The target was a DUF1826 domain-containing protein from Nitrosomonadales.

Target sequence: MGVAIQYQSLPLPEMEPSSELLRLIDIFKPETQVVIAKRNPDPVIDAYLTVVAHQMGGGFRHVLKAGSTVPHHLLPAHTGQEAFAADINQLVGVYVDLLDCPSVGLRLEVVNHAMCPRFHVDHVGIRLLCTYRGPATEWLEDAYADRGKLGPAPPGVPDENSGVILNPAGIHRAAPYAIVLLKGSQWQGNEGSGIIHRSPIVPSNMAPRVLLALDALW

Starting nanobody, numbered sequentially along the chain: QVQLQESGGGLVQAGGSLRLTCALSERALSMARLGWFRQPPGKEREFVASLGRIFGIAHYTDSVKGRFTISRDNAENTLYLQMNSLKTEDTAVYYCAAARTTPAGRPEEYDYWGQGTQVTVSS

All structures and binding outcomes described here were computed, and would need experiments to confirm them.

The first design, p.Leu29Val + p.Gly52Ser + p.Arg53Ile, ranked far worse than the starting nanobody, which remained the baseline. In the binder's CDR2, Arg53 had made a backbone hydrogen bond to target Asp97 and Gly52 had grazed the same residue, while Leu29 in CDR1 had no lasting contact. The variant could not be placed reliably, and no single substitution could be blamed.

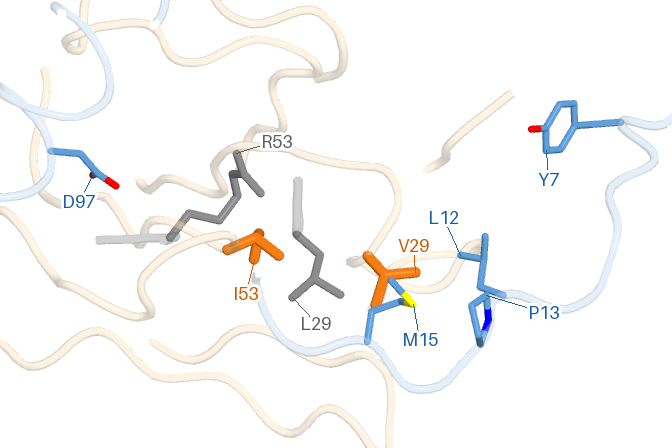
Substitutions p.Arg53Ile and p.Leu29Val are shown with old side chains in gray, new ones in orange, and target Tyr7, Leu12, Pro13, Met15 and Asp97 in blue. Only one of the repeated predictions is pictured each time, with dashes for its possible hydrogen bonds; the discussion ignores those that don't recur across predictions.

With p.Ser30Asn + p.Pro103Thr, the nanobody scored below the baseline. Neither serine nor asparagine at CDR1 position 30 engaged the target. In CDR3, Pro103 had brushed target Asp100, and threonine brushed Ala66 as well. These contacts hardly explained the loss, although proline may have helped shape the loop.

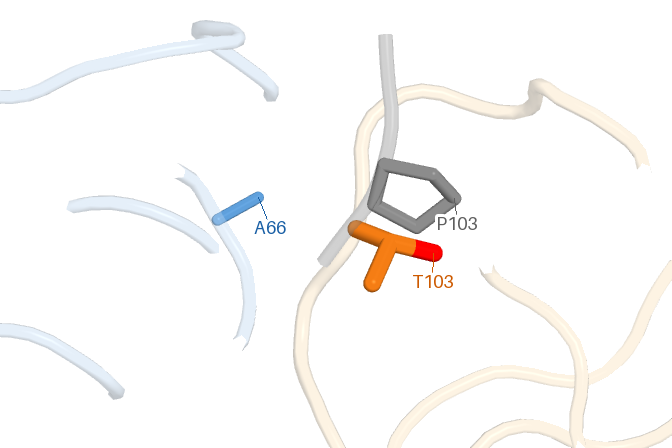
Substitution p.Pro103Thr is shown beside target Ala66.

The combination p.Ser30Ala + p.Ile54Glu + p.Phe55Trp ranked far worse and yielded no dependable pose. Binder Ile54 had rested against target Pro17, Val94 and Asp97, and binder Phe55 against Leu22, Leu24, Ile25, Val94, Asp97 and Leu98. Both CDR2 residues had also made backbone hydrogen bonds to Asp97. A carboxylate beside that acid, or a bulkier ring in this largely hydrophobic patch, probably fitted poorly.

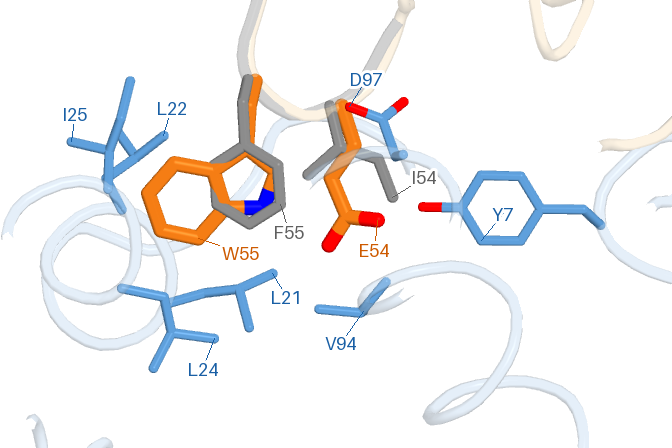
Substitutions p.Phe55Trp and p.Ile54Glu are overlaid on the baseline pose, near target Leu22, Leu24, Ile25, Val94 and Asp97.

Next came p.Met31Asn + p.Ile54Thr + p.Ile57Phe, which scored far below the baseline. Binder Met31 had made no stable contact, whereas Ile57 had lain against target Ile25 and Leu98. Threonine at 54 offered less nonpolar surface than isoleucine, a plausible cost, but the variant's placement was too uncertain to show its contacts.

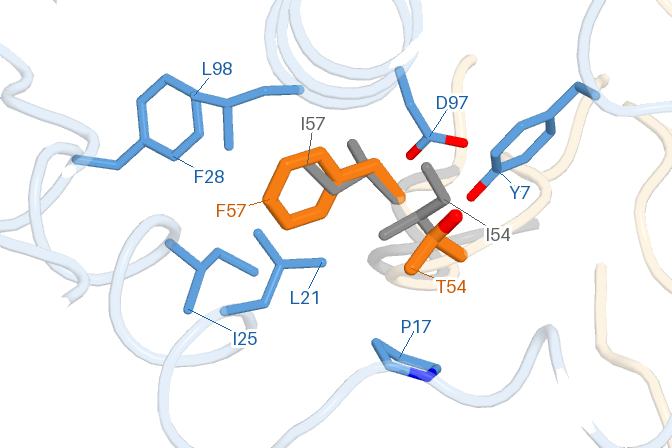
Substitutions p.Ile54Thr and p.Ile57Phe are overlaid on the baseline pose, with target Pro17, Ile25, Asp97 and Leu98.

On its own, p.Ile57Phe ranked worse. The ring kept the contacts with target Ile25 and Leu98 and reached Phe28, but the nanobody shifted. Its Arg33 exchanged a salt bridge with target Asp100 for one with Asp97, and its Arg53 lost the backbone hydrogen bond to Asp97. The extra packing apparently did not repay the disturbance to these polar contacts.

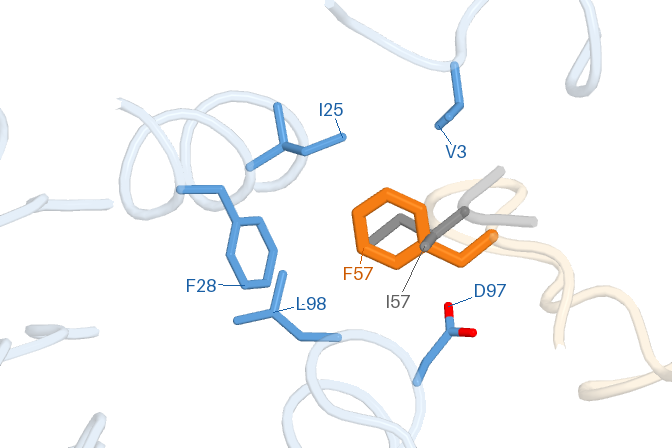
Substitution p.Ile57Phe is shown among target Ile25, Phe28, Asp97 and Leu98.

The design carrying p.Arg53Gln scored below the baseline. Glutamine could in principle have preserved the backbone bond to target Asp97, but no trustworthy pose emerged. Arginine's positive charge may have suited this acidic neighborhood, though the contacts did not establish that.

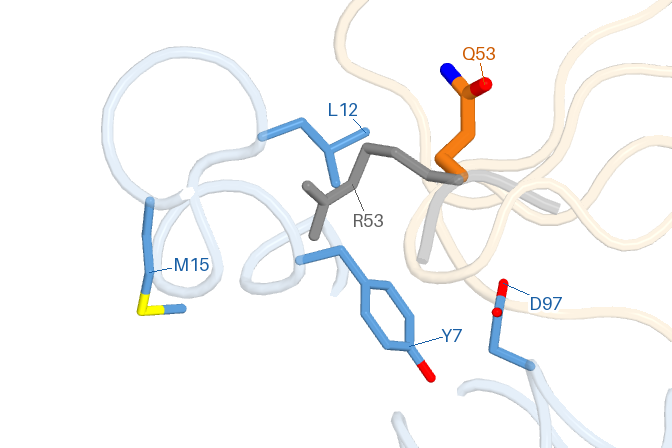
Substitution p.Arg53Gln is shown with target Tyr7, Leu12, Met15 and Asp97.

The CDR1 pair p.Arg33Lys + p.Leu34Asn ranked better and became the baseline. Lysine preserved the positive charge and the salt bridge to target Asp100, while binder position 34 made no persistent contact before or after. The pose shifted, so the benefit may have been indirect, and neither substitution could be credited alone.

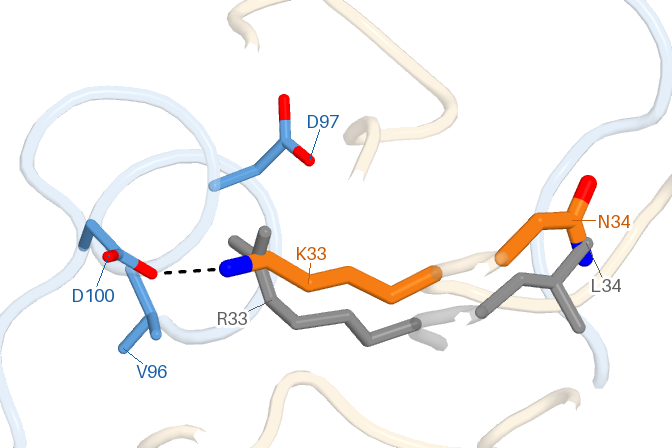
Substitutions p.Arg33Lys and p.Leu34Asn are shown with target Val96, Asp97 and Asp100.

Against that baseline, p.Lys33Arg + p.Pro103Thr ranked far worse. Arginine kept the bridge to target Asp100 and added a hydrogen bond to the Asp97 backbone, while threonine settled against target Ala66 in place of proline's light touch on Asp100. The nanobody moved, and its Ile54 lost the packing it had had with target Leu21. The added contacts may have come at the expense of the overall fit.

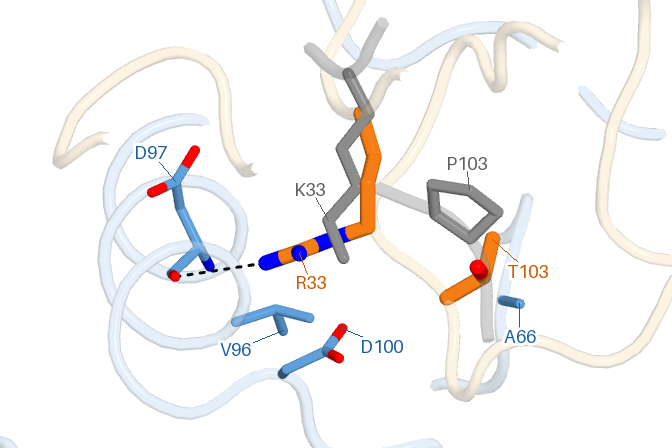
Substitutions p.Lys33Arg and p.Pro103Thr are shown with target Ala66, Val96, Asp97 and Asp100.

Introducing p.Gly105Tyr gave a design that scored above the baseline and replaced it. Glycine had offered the target no steady contact from this CDR3 position, whereas tyrosine hydrogen-bonded to target Asp100. In the adjusted pose, binder Pro103 also met target Pro102. A long side chain able to donate a hydrogen bond seemed well suited to reaching the carboxylate.

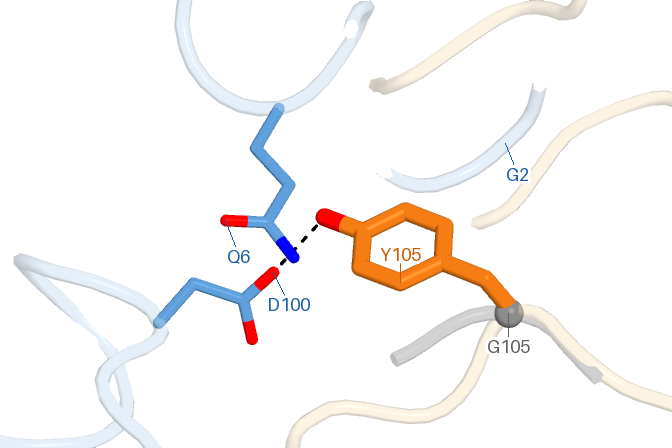
Substitution p.Gly105Tyr is shown with target Gly2, Gln6 and Asp100, the old binder superposed on the new pose.

The design with p.Ser30Leu + p.Ala32Gly + p.Lys33Arg ranked better, and all three substitutions were carried forward. Leucine reached target Met15, giving position 30 a hydrophobic contact that serine had lacked. Binder position 32 still only skimmed target Asp97, and arginine maintained the bridge to Asp100. As the pose shifted, binder Thr102 gained a hydrogen bond to Asp100 too. Either new contact could have contributed.

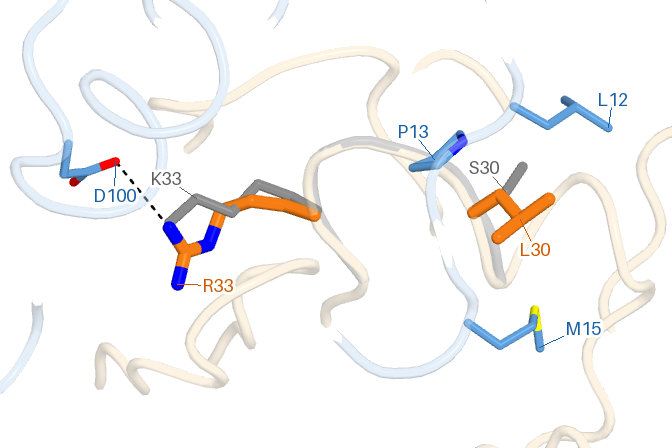
Substitutions p.Ser30Leu and p.Lys33Arg are shown with target Leu12, Pro13, Met15 and Asp100, the old binder superposed on the new pose.

With p.Arg27Lys + p.His59Lys + p.Pro103Val, the design scored far below the baseline. Binder Lys27 formed a salt bridge with target Glu14, where arginine had only grazed Leu12, and binder Lys59 replaced histidine's hydrogen bond to target Asp100 with a salt bridge. Valine lay against target Ala66 and Asp100, giving up proline's contacts with Cys101 and Pro102. The pose changed, separating binder Arg53 from target Pro13 and breaking the bond from binder Thr102 to Asp100. The new charge pairs apparently could not offset these losses.

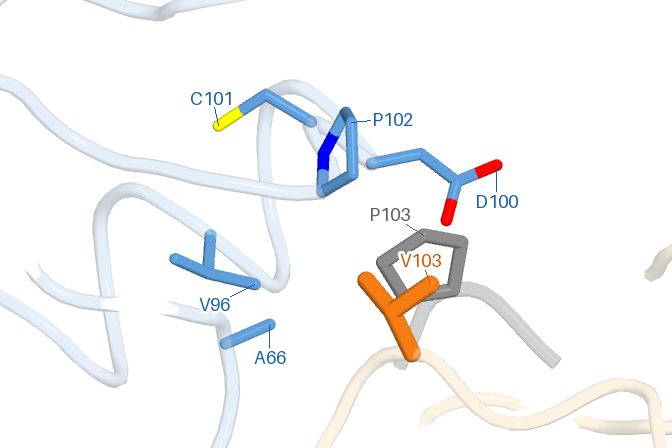
Substitution p.Pro103Val is shown with target Ala66, Val96, Asp100, Cys101 and Pro102.

The single substitution p.Ile54Gln ranked far worse. Isoleucine had fitted against target Pro17, Val94 and Asp97, and with glutamine the complex could not be modelled convincingly. Together with the glutamate and threonine designs, this suggested that the site needed a nonpolar side chain.

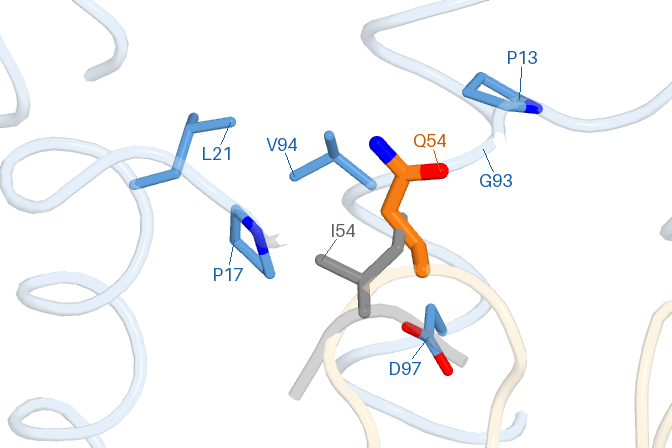
Substitution p.Ile54Gln is shown near target Pro17, Leu21, Val94 and Asp97.

Pairing p.Leu30Ile + p.Phe55Trp produced a design that scored far below the baseline. Binder Leu30 had contacted target Met15, and Phe55 had occupied the hydrophobic helical patch, but the variant found no reliable position. Both designs containing Trp55 had now fared poorly, hinting that the indole was too large, although it was never tested alone.

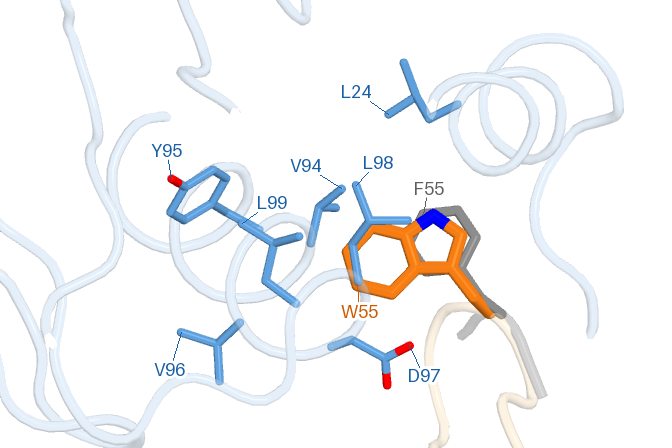
Substitution p.Phe55Trp is overlaid on the baseline pose, near target Leu24, Val94, Asp97 and Leu98.

The reversion p.Gly32Ala ranked worse. Both residues made only glancing contact with target Asp97, yet the added methyl group shifted the pose. This isolated a preference for glycine in this background, perhaps through CDR1 conformation, since direct contacts did not account for it.

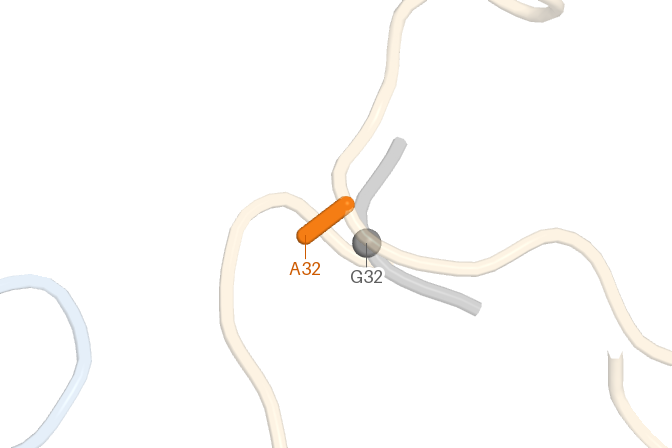
Substitution p.Gly32Ala is shown with no target residue close enough to draw.

The design with p.Gly52Lys + p.Pro103Tyr ranked far worse than the baseline. Where glycine had scarcely met target Asp97, lysine pressed against it and hydrogen-bonded to its backbone. Tyrosine retained proline's contacts with target Asp100, Cys101 and Pro102 and added Ala66. Binder Tyr105 gained packing against Asp100, but binder Thr102 lost its hydrogen bond there. Crowding or altered loop geometry may have outweighed the additional contacts.

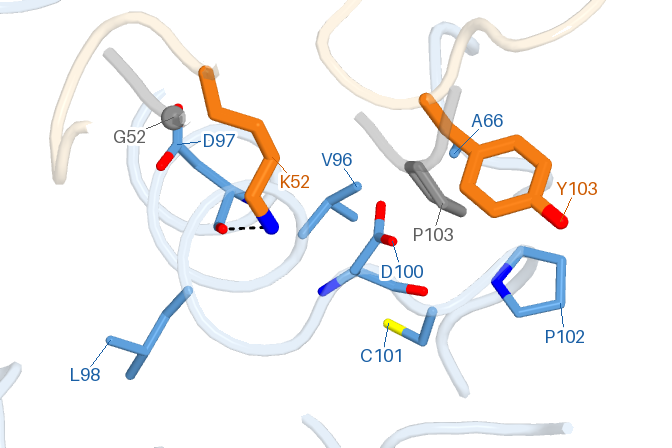
Substitutions p.Pro103Tyr and p.Gly52Lys are shown with target Ala66, Asp97, Asp100, Cys101 and Pro102.

The best design overall carried p.Ser30Leu + p.Ala32Gly + p.Leu34Asn + p.Gly105Tyr, with position 33 back at arginine. It ranked far better than the starting nanobody, and its interface was predicted with confidence.

Final sequence: QVQLQESGGGLVQAGGSLRLTCALSERALLMGRNGWFRQPPGKEREFVASLGRIFGIAHYTDSVKGRFTISRDNAENTLYLQMNSLKTEDTAVYYCAAARTTPAYRPEEYDYWGQGTQVTVSS

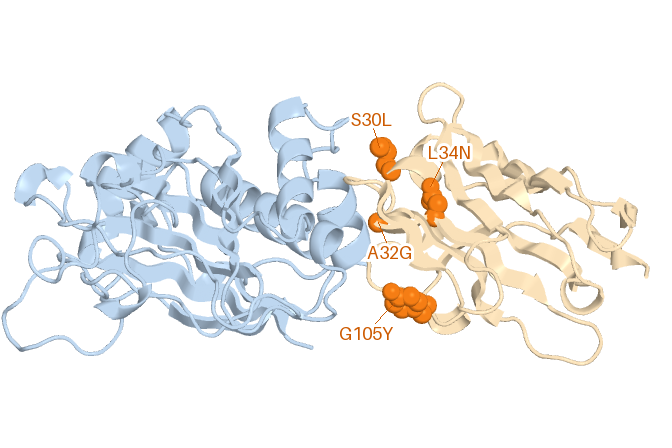
The final complex is shown with the target in pale blue, the binder in pale orange, and side chains that differ from the start as orange spheres.

The predictions favored a binder with a hydrophobic CDR2, in which Ile54, Phe55 and Ile57 covered the target surface around Pro17, Leu22, Leu24, Ile25, Val94 and Leu98, while binder residues 53 to 55 held target Asp97 through backbone hydrogen bonds. Target Asp100 was the polar anchor, met by a positive side chain at binder position 33 and by hydrogen bonds from His59, Thr102 and Tyr105. Around this core, the preferred binder kept Arg53 and Gly32, set Leu30 against target Met15, and laid Pro103 along target Asp100 to Pro102.

They disfavored polar residues at binder position 54 and the larger phenylalanine at 57. Tryptophan at 55 and replacements of Gly52 or Pro103 also appeared only in poorer designs, though always alongside other substitutions. Extra packing or salt bridges did not improve predicted binding when the existing bonds to target Asp97 or Asp100 were lost in exchange.